Mutations in a nanobody designed against 6-carboxy-5,6,7,8-tetrahydropterin synthase

The target is bacterial 6-carboxy-5,6,7,8-tetrahydropterin synthase.

Target sequence: MKVRLTKRFRFEASHCLDHLPQEHPCFNSHGHSYKVDIEVYGEVDPVSGFMIDYGDLKKIVKPSIDLLDHQHLNNIEDLKYTTTEYLAKWLWDRVYPQLPELTKIIIYETGSTSCEYCGE

Starting nanobody, numbered sequentially like the target: DVQLVESGGGLVQAGGSLGLSCAASGTTIFGYDMGWYRQAPGKQREMVATSIGLYRREYADSAKGRFTISRDNAKNTVYLQMNSLKPEDTAVYYCNYRRRLTRGDGENYWGQGTQVTVSS

Here is the predicted structure of the unmutated complex.
């Protein structure tokens, strides 16, 4: 039996897109309440009944979330741009070495928009 | 700095057993890929057993049913239990730690190896 599981993480951060024209709305610093969905896919162990222990998943992902939480994202080393596209890739590259079952990261910057990244 | 120290090698008669240990320092093994490889004189290094991510384990055909890879995350140590040893198992056994990448082979770290000799 194979399943797809999702666990949601949250963090608060500020950023700016100061590489854009000065008149762009995102040029100046502003903040968001981010939501991050971590999706995994794999076989359920018939002995334990789990595909993955959510405690183990949290141990892998939470340290990277904590690096972002209550930060100004433009100060994060290795984060080329602070857009959700680059943030999703940054998270993927940090999590995937410890979580080969990772299939998708979804980042919500607002209630109406999201970025989905699958490692491509 | 990642360091891997193998122990448990030695001389054993055919049909015997040995347990190998690999203690890691400078990193956690939790969720990362760990493995045992071996190299006999005049041969290329070959995979024997790998522990991939949290729960997945793979074995070379020559090791299936005889060898078992396991972890103790609290001791940051990976093990190889070798049973029903044959003279063709004679080799230097290397511990491997791998940080996987989305693309490419990832970053590999190796121990110095421990000699296993199986006499007929």
């Amino acid at each position: 039996m194979k399943v797809r599981l999702t666990k949601r993480f949250r963090f608060e951060a500020s950023h700016c897109l100061d590489h854009l024209p000065q008149e762009h709305p995102c040029f100046n610093s502003h903040g968001h309440s981010y939501k991050v969905d971590i999706e995994v896919y794999g076989e359920v162990d018939p002995v334990s009944g789990f595909m993955i222990d959510y405690g183990d998943l949290k141990k892998i992902v939470k340290p990277s979330i904590d690096l972002l939480d209550h930060q100004h994202l433009n100060n994060i080393e290795d984060l080329k741009y602070t857009t959700t596209e680059y943030l999703a890739k940054w998270l993927w590259d940090r999590v995937y070495p410890q979580l080969p079952e990772l299939t998708k990261i979804i980042i919500y910057e607002t209630g109406s928009t999201s970025c989905e990244y699958c490692g491509e | 700095d990642v360091q891997l120290v193998e122990s448990g090698g030695g001389l054993v008669q055919a049909g015997g057993s040995l347990g190998l240990s690999c203690a890691a320092s400078g990193t956690t093994i939790f969720g990362y890929d760990m493995g045992w490889y071996r190299q006999a004189p005049g041969k290329q290094r070959e995979m024997v057993a790998t522990s991939i991510g949290l729960y997945r384990r793979e074995y070379a055909d020559s090791a299936k049913g005889r060898f078992t890879i396991s972890r103790d995350n609290a001791k940051n140590t990976v093990y190889l239990q070798m049973n029903s040893l044959k003279p063709e198992d004679t080799a230097v056994y290397y511990c491997n730690y791998r940080r996987r990448l989305t693309r490419g082979d990832g970053e590999n770290y190796w121990g110095q190896g421990t000699q296993v000799t199986v006499s007929s």

All structures and effects on binding described here come from computation, and none has been measured.

1. The first round makes the nanobody mutation Y55F in CDR2, and predicted affinity decreases sharply. Y55 rests against target I52 and hydrogen-bonds to target D56 and the backbone of D53, whereas the variant has no reliable bound pose. Phenylalanine lacks only the hydroxyl, which suggests that these polar contacts help anchor the loop. The starting design remains the incumbent, the best so far.

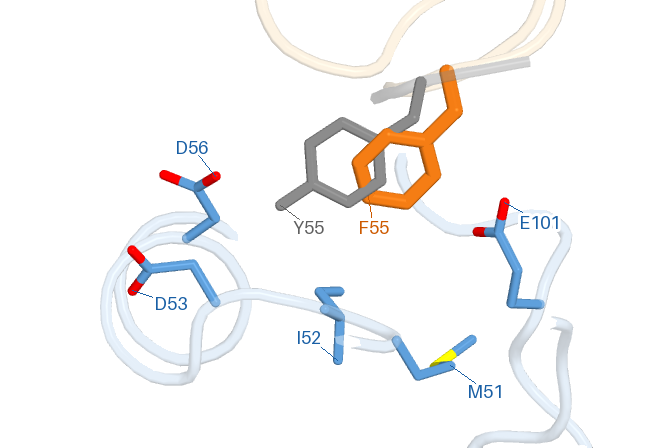
Y55F with target M51, I52, D53, D56 and E101, showing the old side chain in gray, the new in orange and target residues in blue. Only one of the repeated predictions is pictured each time, with dashes for its possible hydrogen bonds; the text follows the consensus of the predictions, so the two can differ.

2. G53S, also in CDR2, gives a better predicted binder. Glycine only grazes target P100, while serine packs against it and hydrogen-bonds to the backbone of target Q98. A small polar side chain appears to fill unused space while reaching a bonding partner. This variant becomes the incumbent.

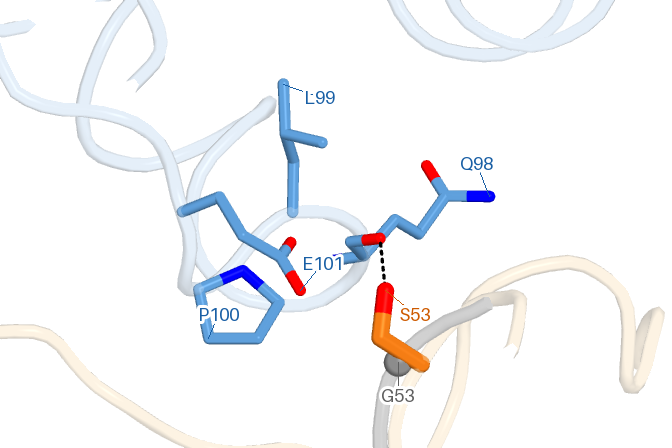
G53S beside target Q98, L99, P100 and E101.

3. Y32E in CDR1 and R100L in CDR3 together lower predicted affinity greatly. In the incumbent, Y32 lies against target P97 and Q98, and R100 against target Y96, P97 and P100. The variant cannot be placed with confidence. Both mutations may reduce coverage of the target's prolines, but their effects cannot be separated.

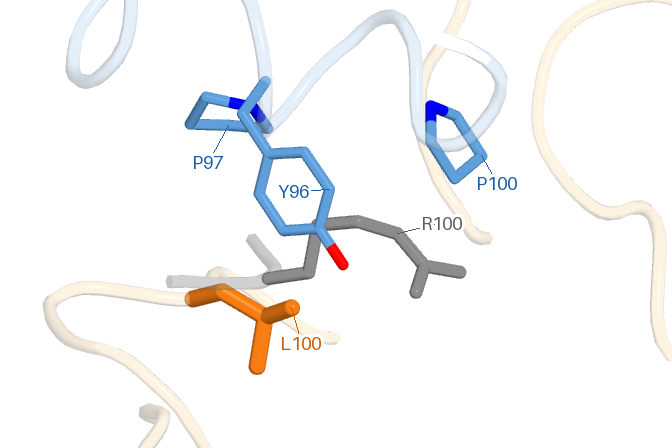
R100L overlaid on the incumbent's pose, with target Y96, P97 and P100.

4. Pairing Y32E with T102M in CDR3 produces a much poorer predicted binder. T102 hydrogen-bonds to target W92 and D93 and touches W92 and G119. Methionine is longer and has no hydroxyl, while glutamate again removes the ring beside target P97. Either could explain the lack of a dependable pose.

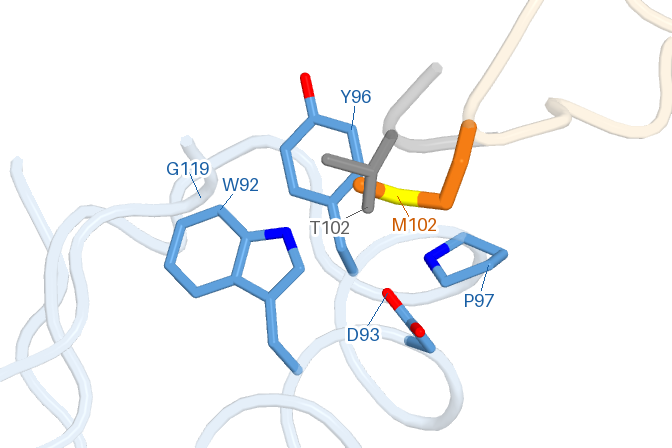
T102M with target W92, D93, Y96, P97 and G119.

5. With R100Y alone, predicted affinity decreases steeply. Arginine's contacts with target Y96, P97 and P100 give way to an uncertain pose. Although aromatic rings often pack well against proline, this site may need the flexibility or charge of arginine.

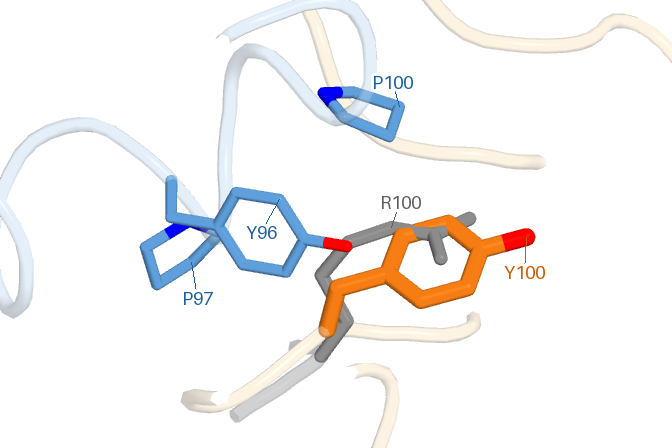
R100Y beside target Y96, P97 and P100.

6. The CDR1 mutations F30W and Y32D make a far poorer predicted binder. F30 sits against target D56, K59 and I60, and its backbone hydrogen-bonds to target Q98. Tryptophan may be too large there, and aspartate offers little surface to replace Y32 against target P97. With no convincing pose, neither explanation can be singled out.

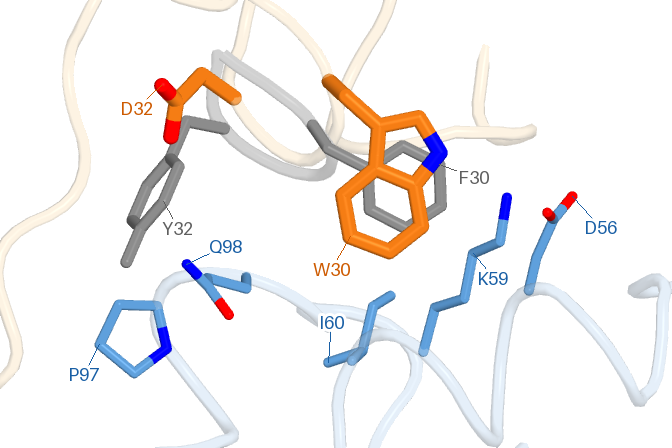
F30W and Y32D with target D56, K59, I60, P97 and Q98.

7. This round combines G31W, S53D and L101I, one in each CDR, and predicted affinity falls sharply. G31 lightly brushes target P97, Q98 and L99, as L101 does target Y96. The variant has no settled placement. Tryptophan may crowd the interface, and aspartate cannot donate a hydrogen bond to the backbone of target Q98 as serine can.

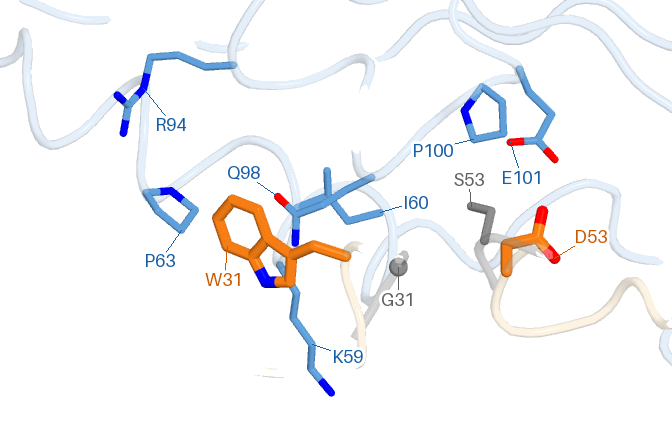
G31W and S53D overlaid on the incumbent's pose, with target residues including I60, Q98, P100 and E101.

8. G31D, Y32S and L54F bring a large decrease in predicted affinity. L54, in CDR2, nestles against target I52, D56 and I60, but the variant's contacts cannot be assigned reliably. Possible causes include a poorly fitting ring at that largely aliphatic patch, a charge at position 31 and loss of the Y32 ring.

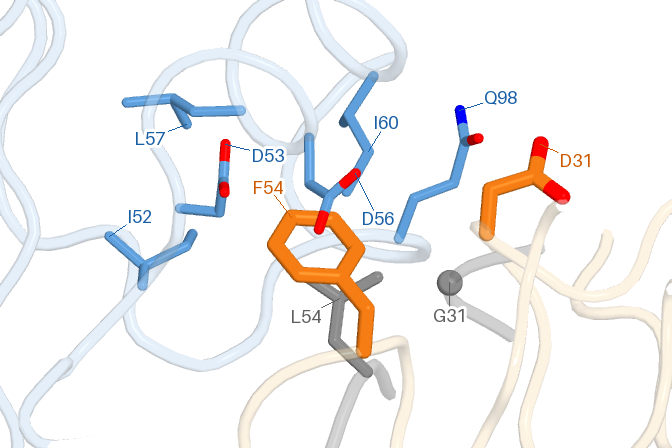
L54F and G31D with target I52, D53, D56, L57, I60 and Q98.

9. With G31A and L101I, predicted affinity increases. Where glycine made only glancing contact, A31 packs against target I60 and Q98, although binder F30 loses its contact with I60. Like leucine before it, I101 scarcely reaches target Y96. The contacts point to the added methyl group filling a small gap, but G31A is not tested alone. Both mutations join S53 in the incumbent.

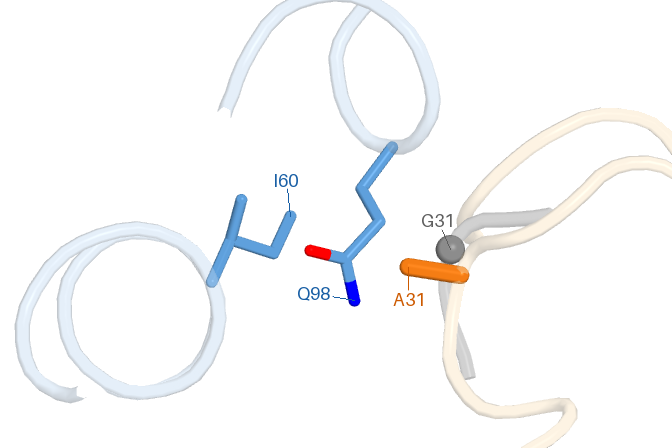
G31A beside target I60 and Q98.

10. L54P yields a much poorer predicted binder. Leucine's fit against target I52, D56 and I60 is replaced by no clear binding arrangement. Proline has less reach and restricts the backbone, so it may both remove hydrophobic contact and distort CDR2.

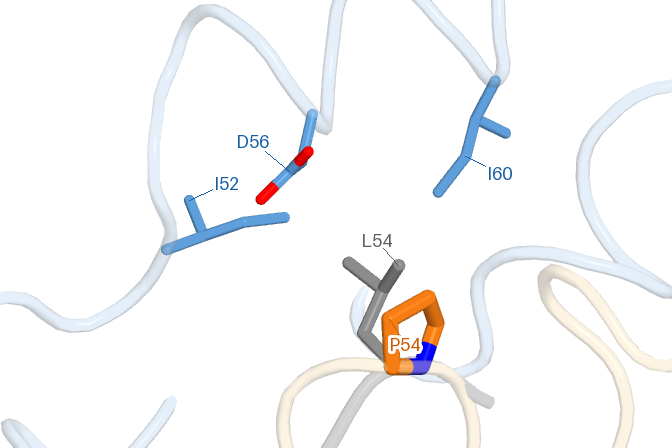
L54P with target I52, D56 and I60.

11. When F30D, Y32E and I101F are made together, predicted affinity drops greatly. In the incumbent, F30 contacts target K59 and Q98, Y32 covers target P97 and Q98, and I101 is peripheral. No trustworthy pose emerges for the variant. Exchanging two rings for carboxylates probably costs packing and adds a desolvation penalty, though I101F may also contribute.

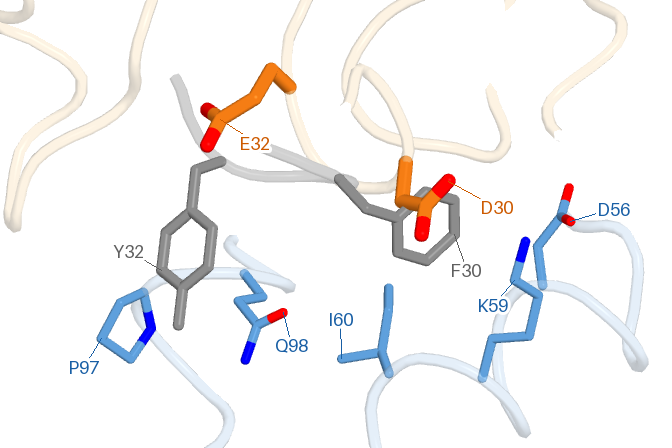
F30D and Y32E with target D56, K59, I60, P97 and Q98.

12. The combination of Y32F, L54Y and T102Y is a far poorer predicted binder. T102 hydrogen-bonds to target W92 and lies against G119, where a tyrosine may not fit. L54Y likewise adds bulk beside target I52 and I60. The new pose is uncertain, and the effect of removing the Y32 hydroxyl is obscured by the other mutations.

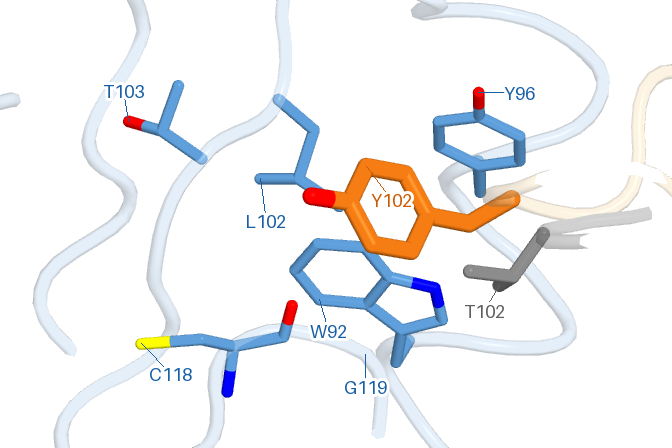
T102Y overlaid on the incumbent's pose, with target residues including W92, Y96 and G119.

13. Y32E, L54I and R100H reduce predicted affinity sharply. They alter the side chains that meet target P97 and Q98, the I52 and I60 patch, and Y96 and P100, respectively, and leave the variant without a credible pose. Because Y32E also appears in other unfavorable combinations, this round says little about isoleucine or histidine alone.

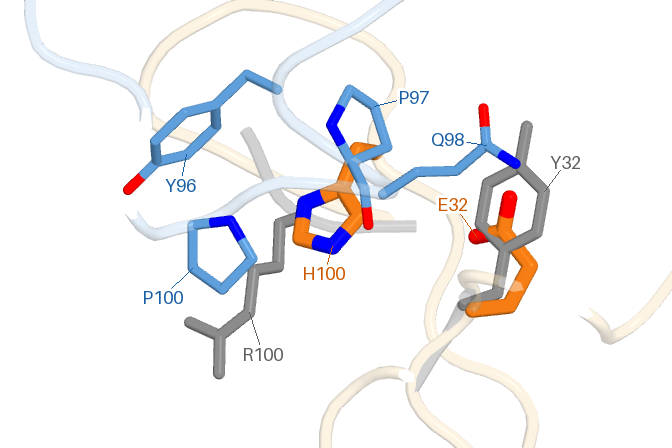
R100H and Y32E overlaid on the incumbent's pose, with target Y96, P97, Q98 and P100.

14. N108D in CDR3 leaves predicted affinity essentially unchanged. Neither residue makes a persistent target contact, which probably explains why the charge is tolerated. Binder F30 regains its contact with target I60 without evident benefit, and the mutation is not carried forward.

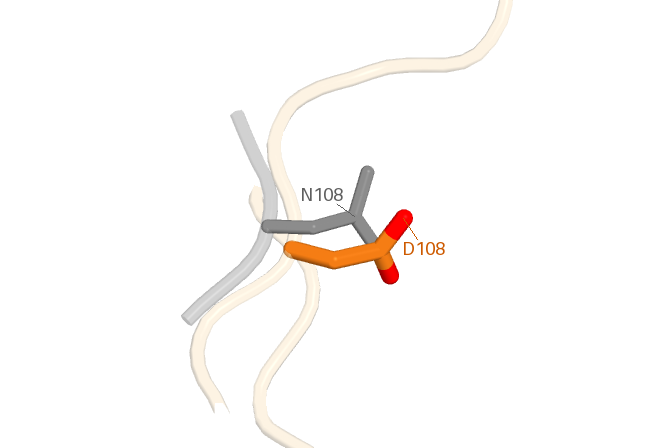
N108D, with no target residue near enough to be drawn.

15. S53F, L54Y and R100Y give a much poorer predicted binder. Phenylalanine cannot make serine's hydrogen bond to target Q98, and two new adjacent rings may overcrowd CDR2, although the variant cannot be positioned reliably. R100Y is already strongly unfavorable alone, so the cost of the other two is unknown.

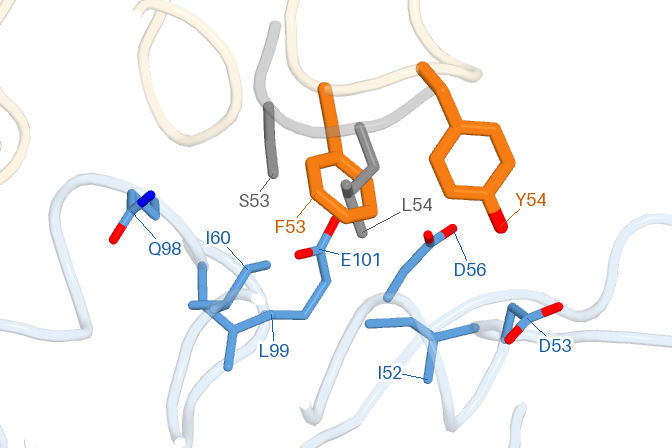
S53F and L54Y overlaid on the incumbent's pose, with target residues including I52, D56, I60 and Q98.

16. After R100W, predicted affinity decreases steeply. No well-defined pose replaces the one in which arginine lies along target Y96 and P100. Taken with R100Y, this suggests that a large aromatic surface is no substitute for a long, flexible, positively charged side chain here.

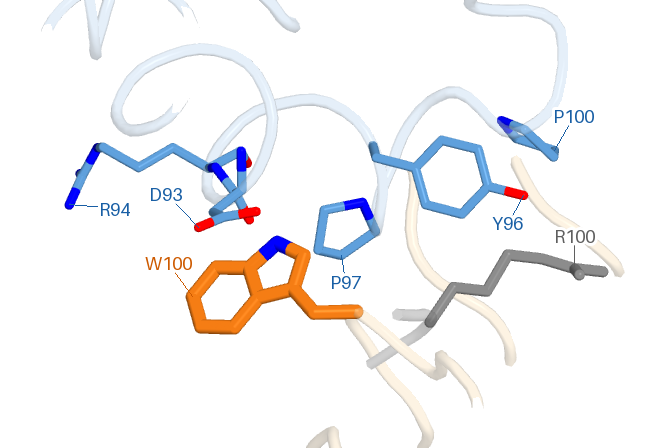
R100W overlaid on the incumbent's pose, with target D93, R94, Y96, P97 and P100.

17. T28D in CDR1, with R99Y and E107I in CDR3, makes a better predicted binder. R99 only skims target P97, whereas Y99 packs against it, plausibly because a ring complements the proline's nonpolar face. Binder F30 also regains target I60, and binder T102 gains contact with target Y96. Positions 28 and 107 make no lasting target contact before or after, so R99Y is the likeliest contributor, though it is not isolated. All three enter the incumbent.

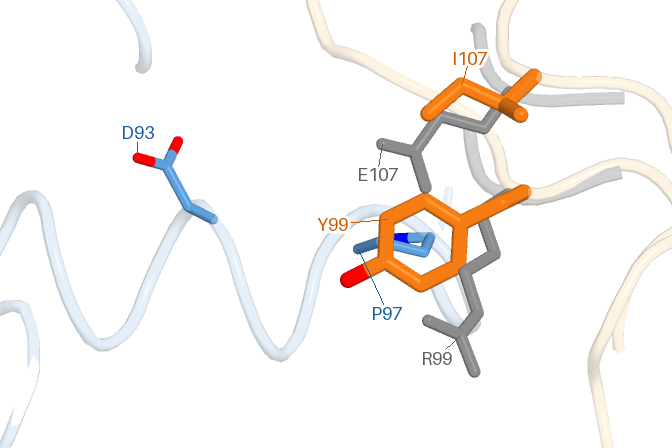
R99Y and E107I with target D93 and P97.

18. Y32W decreases predicted affinity. Tryptophan keeps tyrosine's contacts with target P97 and Q98, but binder F30 loses target I60 and binder A31 loses target Q98. The larger ring seems to fit at the expense of its CDR1 neighbors, and Y32 is retained.

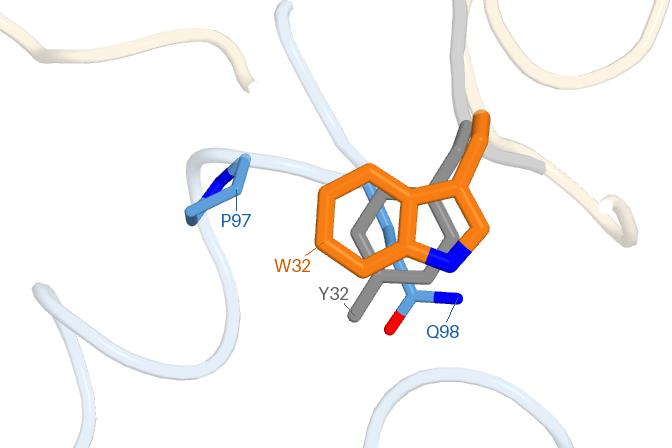
Y32W beside target P97 and Q98.

19. The variant carrying L54Y and Y99H is a far poorer predicted binder. In the incumbent, L54 meets target I52, D56 and I60, and Y99 meets target P97; the variant's placement is unresolved. Tyrosine may be too bulky at position 54, and the smaller, more polar histidine may cover the proline less well. Neither is tested alone, and neither is kept.

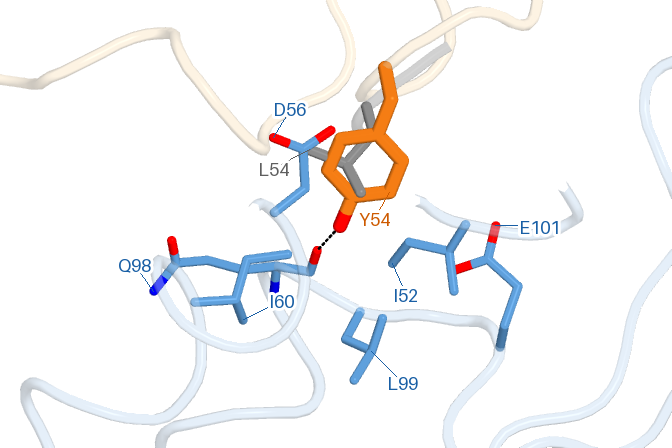
L54Y with target I52, D56, I60, Q98, L99 and E101.

The best design overall is the incumbent from round 17, which carries T28D, G31A, G53S, R99Y, L101I and E107I. It is a far better predicted binder than the starting nanobody, and its interface is modelled with moderate confidence.

Final sequence: DVQLVESGGGLVQAGGSLGLSCAASGTDIFAYDMGWYRQAPGKQREMVATSISLYRREYADSAKGRFTISRDNAKNTVYLQMNSLKPEDTAVYYCNYRYRITRGDGINYWGQGTQVTVSS

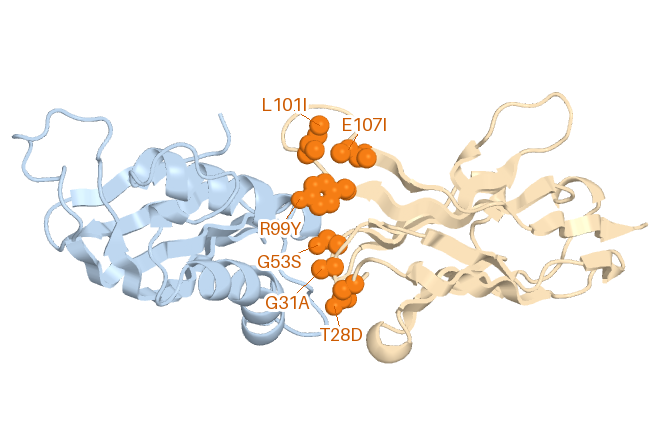
The final complex, with the target in pale blue, the binder in pale orange and side chains that differ from the start as orange spheres.

The predictions favor a binder that covers two areas of this target. At the patch formed by target I52, D53, D56, K59 and I60, the favored binder residues are an aromatic F30, a small A31, an aliphatic L54 and Y55 with its hydrogen-bonding hydroxyl. Along target Y96 to P100, they are the tyrosines Y32 and Y99 against target P97, a small polar S53 bonding to the backbone of target Q98, and a flexible, cationic R100. Binder T102 adds a hydrogen bond to target W92.

Single mutations support the choices at binder positions 32, 53, 54, 55 and 100, while the others rest on contacts and combined mutations. The predictions disfavor removing the Y55 hydroxyl, proline at 54, tyrosine or tryptophan at 100, and tryptophan at 32. Less directly, they also argue against acidic residues at 30 to 32 and rings at 53, 54 or 102. They favor keeping the established contacts and adding well-fitting side chains where the binder only just reaches the target.